User: The target is an HTH-like domain-containing protein from Alphaproteobacteria.

Target sequence: MTTDQLAQILKGRYANAGRGLTVTSVHLFGIEFAEALKGHPLKEICAHANVPVSYHTEIHKGMKLSPFVTLKP

Starting nanobody, numbered sequentially: QVQLVESGGGLVQAGGSLRLSCAASGIDIFLYYLAWYRQDPGKQRALVARITPVDRTYYDDSVKGRFTISRDNAKNTVHLQMNSLKPEDTAVYYCNARRFGETDGYWGQGTQVTVSS

This is the structural model for those sequences.
């Protein structure tokens, strides 16, 4: 997946997150896309997604959780 | 306007194969969770197969090893390869596209699959 495709996905999920779930949506994105995100510039992904650039740390937290969890279908 | 259009259904003998296709317009399928559902008369639609944006797949136990869901982002299509078909696979099959967190998403019109003995 390209950096732009990953940013498009994050943008939609962040913008459409339920009330009180905006940071949760970033964690879930990191969990689901952990493999695809390897080698990509997380700060750039946040910027292009209109997500605060500091939330690159929240993406990374989701990526660290990925080996230990399974998302519901 | 979003449309999902299924094709490839029909009548086939038990043990045979069919390939269902779903052509999407008005959306980019790479953003979506894609699925095939089946509906028996008088019942609710049941999940048959699902594919995530990262190509992770789920199958109902009754079709594991026989059915394969796939997608082609370039052609904006999703497929269900149905092998070793059984009479109990007879149903109307529906294509579904859903964004993360949506409850229902978009549906096609359905395609009839009939498997004879």
């Amino acid at each position: 997946m390209t950096t732009d495709q990953l940013a498009q996905i994050l943008k939609g999920r962040y913008a459409n997150a339920g009330r009180g779930l905006t940071v949760t949506s970033v964690h879930l994105f990191g969990i689901e896309f952990a493999e695809a995100l390897k080698g990509h510039p997380l700060k750039e992904i946040c910027a292009h997604a209109n997500v605060p650039v500091s939330y690159h740390t929240e993406i990374h937290k989701g990526m660290k959780l990925s080996p230990f969890v399974t998302l519901k279908p | 306007q979003v449309q999902l259009v299924e094709s490839g259904g029909g009548l086939v003998q038990a043990g045979g194969s069919l390939r269902l296709s779903c052509a999407a317009s008005g959306i980019d399928i790479f953003l979506y969770y894609l699925a095939w559902y089946r509906q028996d008369p008088g019942k609710q639609r049941a999940l048959v197969a699902r594919i995530t944006p990262v190509d992770r797949t789920y199958y109902d136990d009754s079709v594991k090893g026989r059915f394969t869901i796939s997608r082609d982002n370039a052609k904006n299509t999703v497929h269900l390869q149905m092998n070793s078909l059984k009479p109990e696979d007879t149903a109307v099959y529906y294509c579904n596209a859903r964004r993360f967190g949506e409850t229902d998403g978009y549906w096609g019109q359905g395609t009839q699959v009939t498997v004879s003995s």

Model: Every structure and binding outcome here is computed, and none is measured.

User: Would you expect the first trial, F30L, Y33R and R50V, to help this binder engage the target?

Model: No, it should greatly hinder engagement, and no reliable pose emerges. In the starting design, CDR1's Phe30 rests on the target's helical Gln5, Gln8 and Ile9, while Tyr33 hydrogen-bonds to target Arg13 and Glu32. CDR2's Arg50 lies against Pro73 in a target loop. All three change together, so none can be singled out. The starting design remains our template, the best so far.

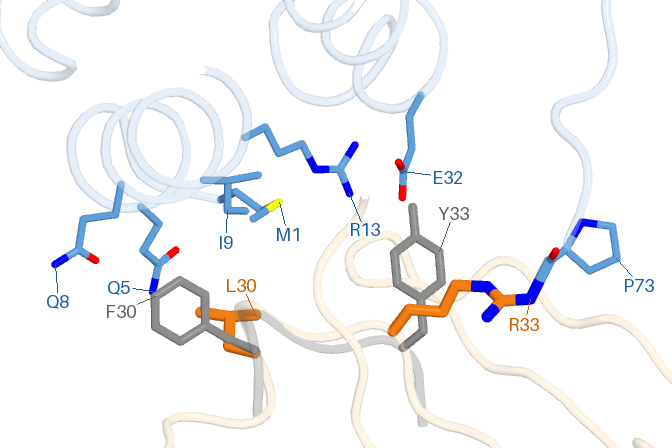
F30L and Y33R near target Gln5, Ile9, Arg13 and Glu32, with old side chains gray, new ones orange and target residues blue. In every panel, a dashed line is a polar contact in that particular model; the discussion ignores those that don't recur across predictions.

User: Does D28E weaken or strengthen the association?

Model: It is predicted to strengthen it. The binder's Asp28, in CDR1, has no lasting contact, whereas Glu28 just brushes target Gln8. Glutamate keeps the charge and adds a methylene, so extra reach may help, although that light touch is a thin explanation. The binder's Arg50 also loosens from target Pro73. Glu28 joins the template.

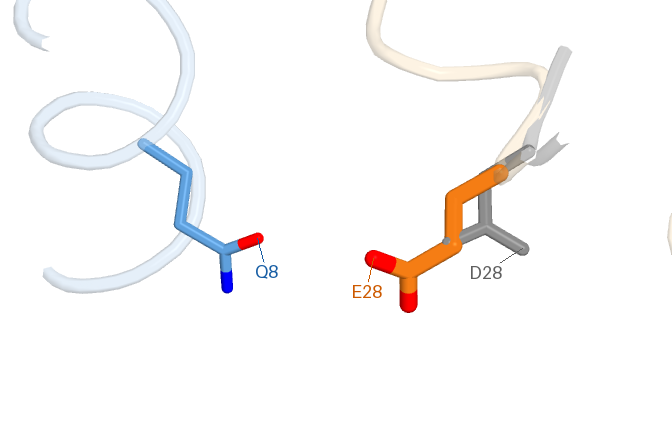
D28E beside target Gln8.

User: If the template acquires L31A, which direction would binding move?

Model: Upward, most likely. CDR1's Leu31 sits against target Gln8 and Ile9, while alanine only grazes Ile9. Reduced contact doesn't itself explain a gain, but a small side chain may let the loop settle more comfortably against the helix. Ala31 is carried forward.

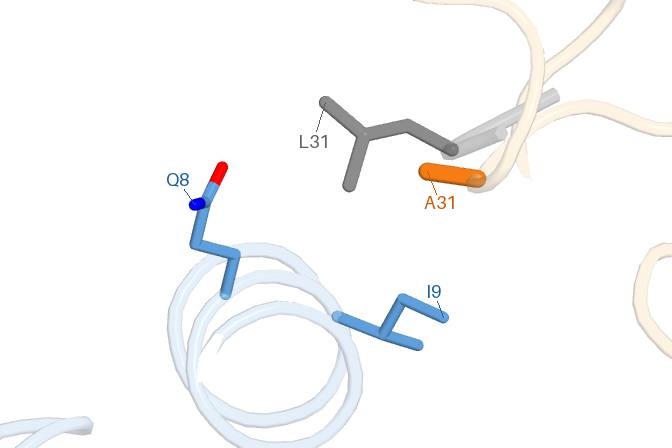
L31A beside target Gln8 and Ile9.

User: Would exchanging the template for the E28D, F30Y and P53G variant improve our hit?

Model: No, a large setback is predicted, with no dependable pose. The swaps undo the binder's extension toward target Gln8, add a hydroxyl to the ring on Gln5, Gln8 and Ile9, and remove CDR2's Pro53 from target Phe33. Glycine offers neither proline's nonpolar surface nor its rigidity, which could matter, but the effects aren't separable. The template stands.

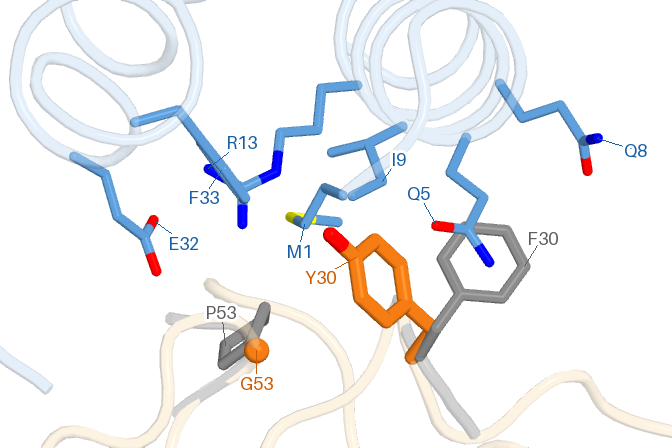
F30Y and P53G overlaid on the earlier design's pose, near target Gln5, Ile9 and Phe33.

User: In short, what is the expected effect of E28T, V54N and R56Q?

Model: They are expected to diminish binding sharply, so none is kept. The binder's Thr28 loses the touch on target Gln8. In CDR2, Asn54 lies on target Phe33 as valine does and adds a hydrogen bond to the backbone of Glu32, while position 56 has no steady partner either way. Burying a polar amide may cost more than that bond returns, though this trial doesn't isolate it.

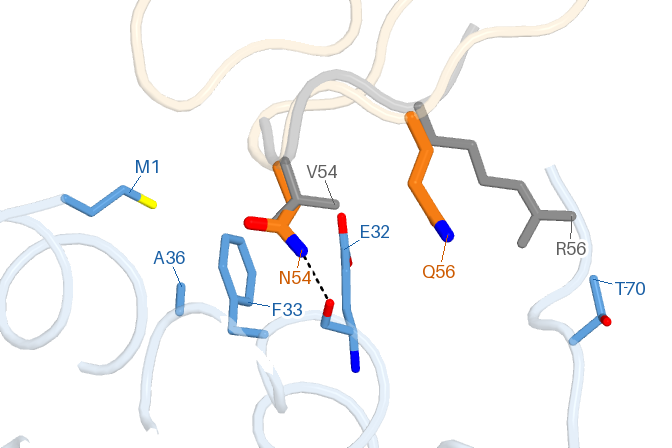
V54N and R56Q with target Glu32 and Phe33.

User: Would you expect Y58F to help the binder engage?

Model: No, predicted engagement seems about the same. Neither tyrosine nor phenylalanine at this CDR2 position holds a contact with the target, so removing the hydroxyl has little to disturb. The template keeps Tyr58.

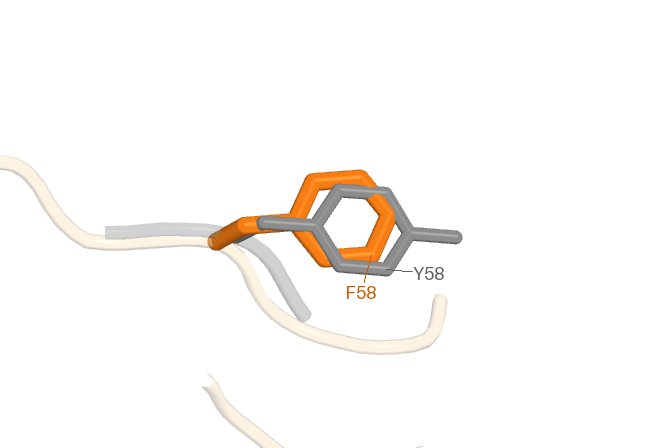
Y58F, with no target residue close enough to be drawn.

User: Does P53R weaken or strengthen the association?

Model: It weakens it greatly in the prediction, leaving no trustworthy pose. The binder's Pro53 presents a compact nonpolar ring to target Phe33 and restrains the CDR2 backbone. Arginine is long, flexible and charged, so it probably upsets the fit, the loop shape or both. Proline stays.

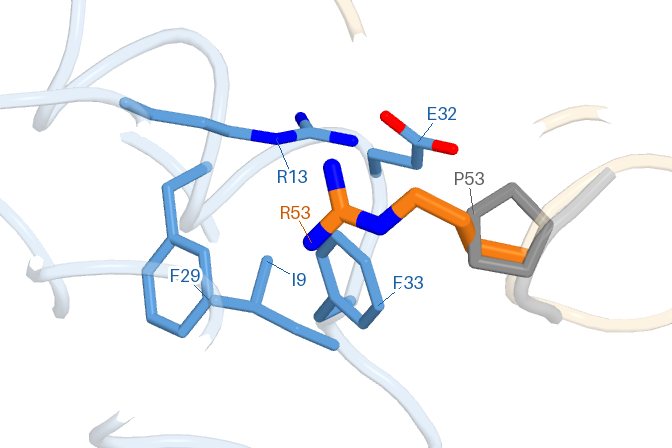
P53R overlaid on the earlier design's pose, near target Arg13, Glu32 and Phe33.

User: Suppose the template acquires F30I, P53A and R56M. Where would binding go?

Model: Far downward, most likely, and the model cannot place the binder with confidence. Isoleucine replaces the flat ring against target Gln5, Gln8 and Ile9, and alanine replaces the proline on target Phe33. The binder's Arg56 has no steady contact to lose, which makes the other two swaps likelier suspects, without proving either. The template is unchanged.

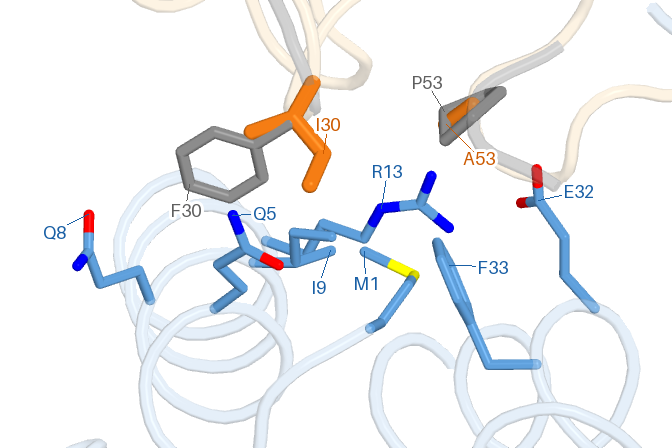
F30I and P53A overlaid on the earlier design's pose, near target Gln5, Ile9 and Phe33.

User: Would moving to F30Y, Y33F and V54R improve our hit?

Model: No, the prediction is a major setback, without a settled pose. The binder gains a hydroxyl at position 30, loses the one that lets Tyr33 bond to target Arg13 and Glu32, and puts a long charged chain where Val54 meets target Phe33. The last two look chemically unfavorable, but their shares are unknown. Nothing carries forward.

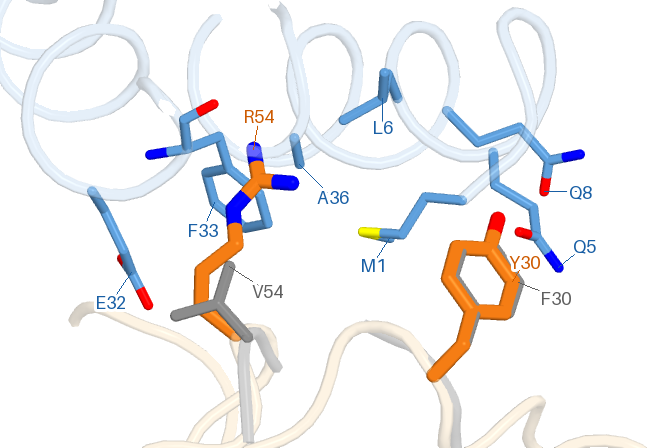
F30Y and V54R overlaid on the earlier design's pose, near target Gln5, Glu32 and Phe33.

User: Briefly, what should T52R do to binding?

Model: It is expected to diminish binding. CDR2's Thr52 lightly touches target Glu32. Arginine instead reaches the backbone of target Lys72 and forms a hydrogen bond, but the binder's Tyr33 loses its bond to target Arg13. The larger side chain seems to win a new contact at the expense of a more useful one. Thr52 is retained.

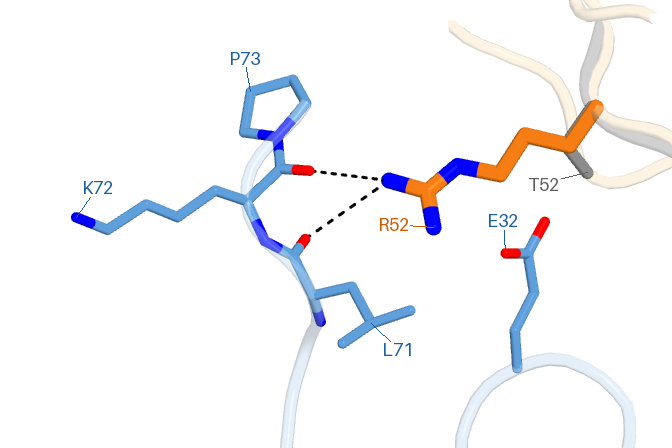
T52R with target Glu32, Lys72 and Pro73.

User: Would you expect P53L to help engagement?

Model: No, it should hinder it severely, and no convincing pose is found. Leucine is nonpolar and might seem a good partner for target Phe33, yet it fares poorly, as arginine does. This suggests that the binder needs proline's compact shape or backbone restraint here, beyond simple hydrophobicity. The template keeps Pro53.

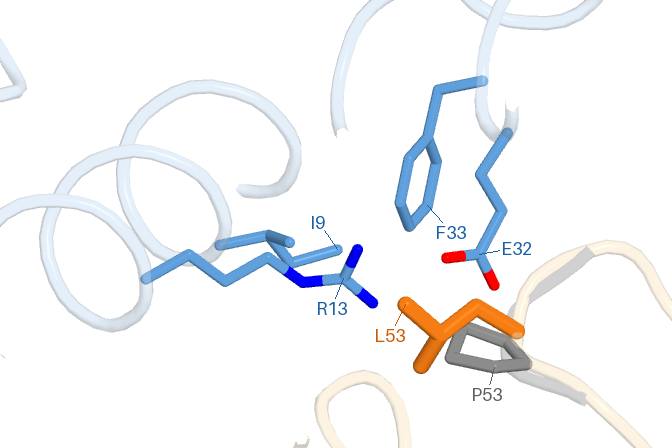
P53L overlaid on the earlier design's pose, near target Ile9 and Phe33.

User: Does Y33V strengthen the association or weaken it?

Model: It is predicted to weaken it greatly. The binder's Tyr33 hydrogen-bonds to target Arg13 and Glu32, whereas valine makes no lasting contact. It is much shorter and has no polar group to offer this charged pair, which probably accounts for the drop. Tyr33 stays.

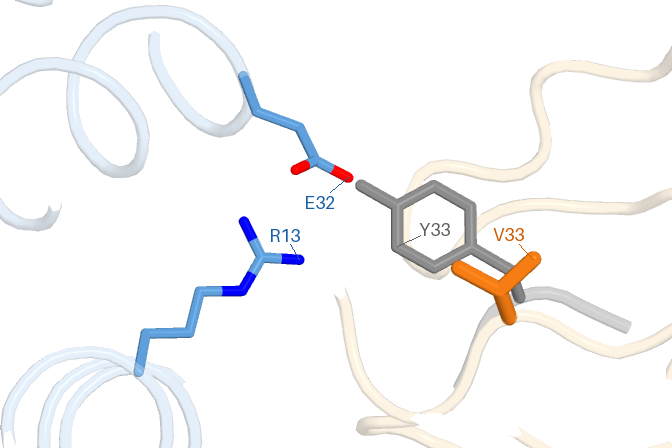
Y33V with target Arg13 and Glu32.

User: If the template takes on F30Y, Y58F and R99L, which way would binding move?

Model: Upward, most likely, and all three enter the template. The binder's Tyr30 keeps a ring on target Gln5 and Ile9, though no longer on Gln8. Phe58 now packs against target Pro73, a natural pairing of aromatic and proline rings. CDR3's position 99 has no steady contact as arginine or leucine.

No single swap earns the credit, since Y58F alone makes no evident difference and the others aren't isolated. Tyr30 is clearly tolerated in this setting, despite appearing in two poorly rated combinations.

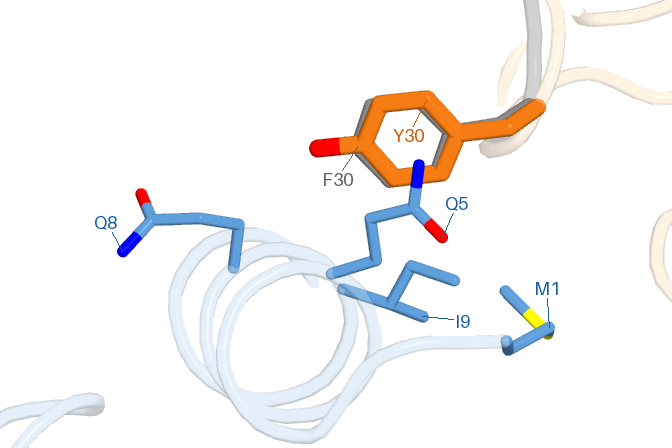
F30Y beside target Gln5, Gln8 and Ile9.

User: Would replacing the template with the Y30R, R50D and F100Y variant improve our hit?

Model: No, it is a large predicted setback, and the pose becomes uncertain. The binder loses its ring on target Gln5 and Ile9, and reverses the charge at position 50, which only skims target Pro73. It also adds a hydroxyl to CDR3's Phe100, which rests on the target's helical Arg13 and Leu28. Any of these could contribute, and the template stands.

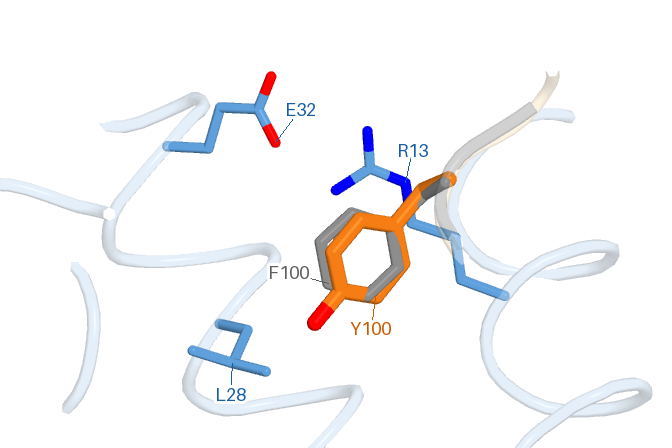
F100Y overlaid on the earlier design's pose, near target Arg13, Leu28 and Glu32.

User: What is the short answer on the expected effect of Y33F?

Model: It is expected to diminish binding greatly. The binder's Phe33 keeps the ring, but only grazes target Arg13 and Glu32 and cannot make tyrosine's hydrogen bonds. A tyrosine hydroxyl can both accept from arginine and donate to glutamate. Since it is the only group removed, this is strong evidence that it matters, and it fits the valine result too. Tyr33 remains.

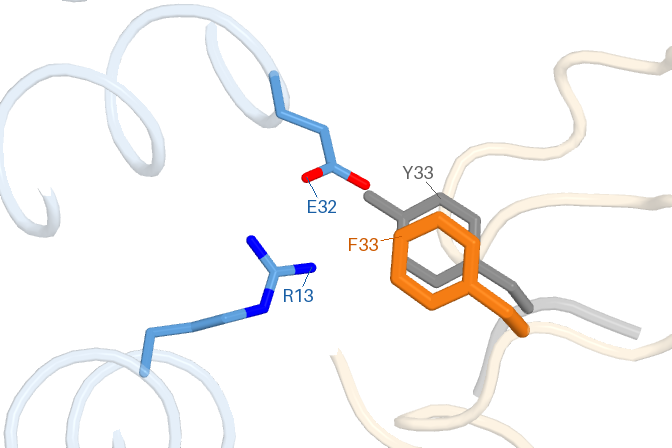
Y33F with target Arg13 and Glu32.

User: Would you expect A31L to help this template engage the target?

Model: No, it should hinder engagement. The binder's Ala31 now sits snugly on target Ile9. Leucine contacts both Gln8 and Ile9, but the binder's Phe58 comes away from target Pro73, suggesting that bulk in CDR1 shifts the fit elsewhere. Alanine is thus favored over leucine in two backgrounds, and it stays.

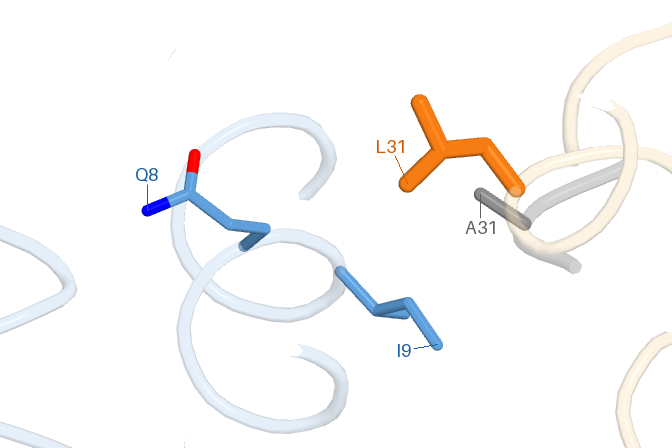
A31L beside target Gln8 and Ile9.

User: Does T52Y weaken or strengthen the association?

Model: The prediction is that it weakens it. Like threonine, the binder's Tyr52 only brushes target Glu32. It also touches target Pro73 lightly, while the binder's Phe58 loses its packing there. As with arginine, a larger residue at 52 appears to disrupt a neighboring contact. The template keeps Thr52.

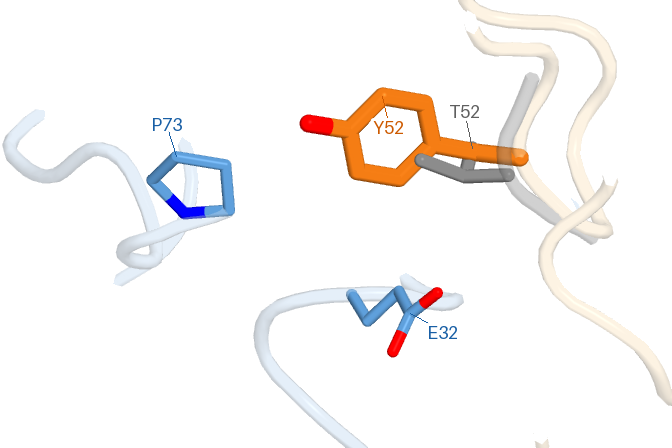
T52Y with target Glu32 and Pro73.

User: With Y30T, Y33W and T52K added to the template, where would binding head?

Model: Steeply downward, most likely, with no credible pose. The binder gives up its ring on target Gln5 and Ile9, loses the hydroxyl serving Arg13 and Glu32, and lengthens the small residue beside Glu32. The single swaps at 33 and 52 make those changes suspect, but this combination can't apportion the loss. None is adopted.

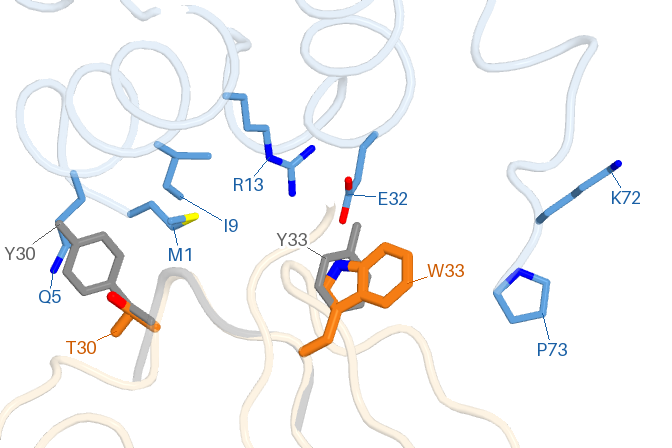
Y30T and Y33W overlaid on the earlier design's pose, near target Gln5, Ile9, Arg13 and Glu32.

User: Would switching to T52K, P53A and F100W improve our hit?

Model: No, a large setback is predicted, even though contacts grow. The binder's Lys52 bonds to the backbone of target Lys72 and lies on Pro73. Ala53 still meets target Phe33, and Trp100 adds target Ser25 to Arg13 and Leu28. The binder's Tyr33 and Val54 also gain packing on target Glu32. These contacts don't explain the drop, though enlarging 52 and replacing Pro53 both fare poorly in single swaps. The template holds.

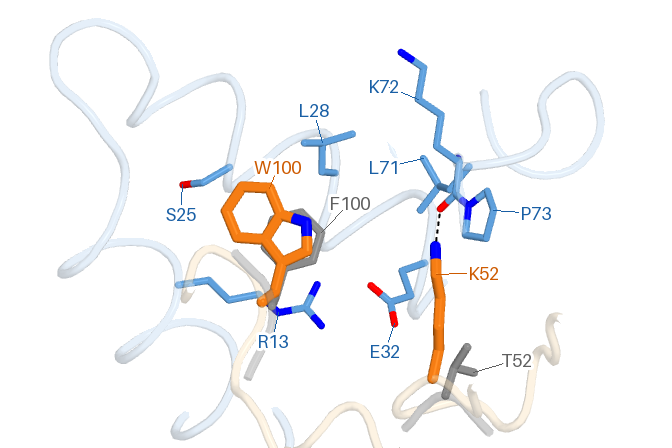
F100W and T52K with target Arg13, Ser25, Leu28, Lys72 and Pro73.

User: Which design is best overall?

Model: The template carrying D28E, F30Y, L31A, Y58F and R99L. It is predicted to bind far better than the start, with moderate confidence in the modelled interface.

Final sequence: QVQLVESGGGLVQAGGSLRLSCAASGIEIYAYYLAWYRQDPGKQRALVARITPVDRTFYDDSVKGRFTISRDNAKNTVHLQMNSLKPEDTAVYYCNARLFGETDGYWGQGTQVTVSS

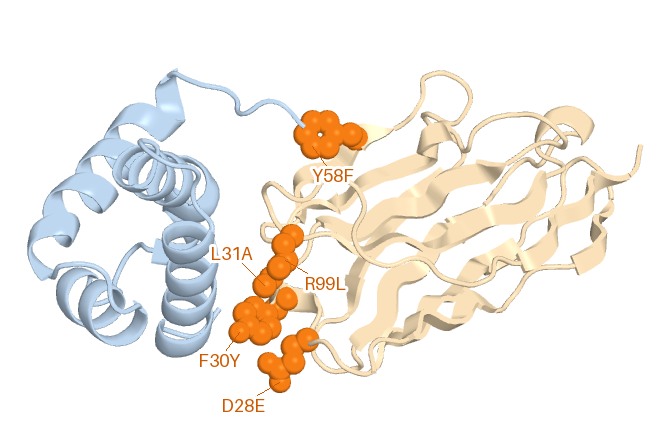
The final complex, with the target pale blue, the binder pale orange and side chains that differ from the start as orange spheres.

User: What does this target want from a binder?

Model: The predictions favor tyrosine at binder position 33, with its hydroxyl bonding to target Arg13 and Glu32, and proline at 53 against target Phe33. Along the target helix bearing Gln5, Gln8 and Ile9, they prefer a small alanine at 31 and glutamate over aspartate at 28.

The favored design also has an aromatic ring at 30 on target Gln5 and Ile9, nonpolar Val54 on Phe33, Phe58 on Pro73, and Phe100 on Arg13 and Leu28. These preferences are less certain, because positions 30, 54 and 100 change only in combinations, and Phe58 alone brings no predicted gain.

The predictions argue against removing the binder's Tyr33 hydroxyl, replacing Pro53, or adding bulk at 31 or 52. Extra contacts are a poor guide on their own, especially when they displace ones already in place.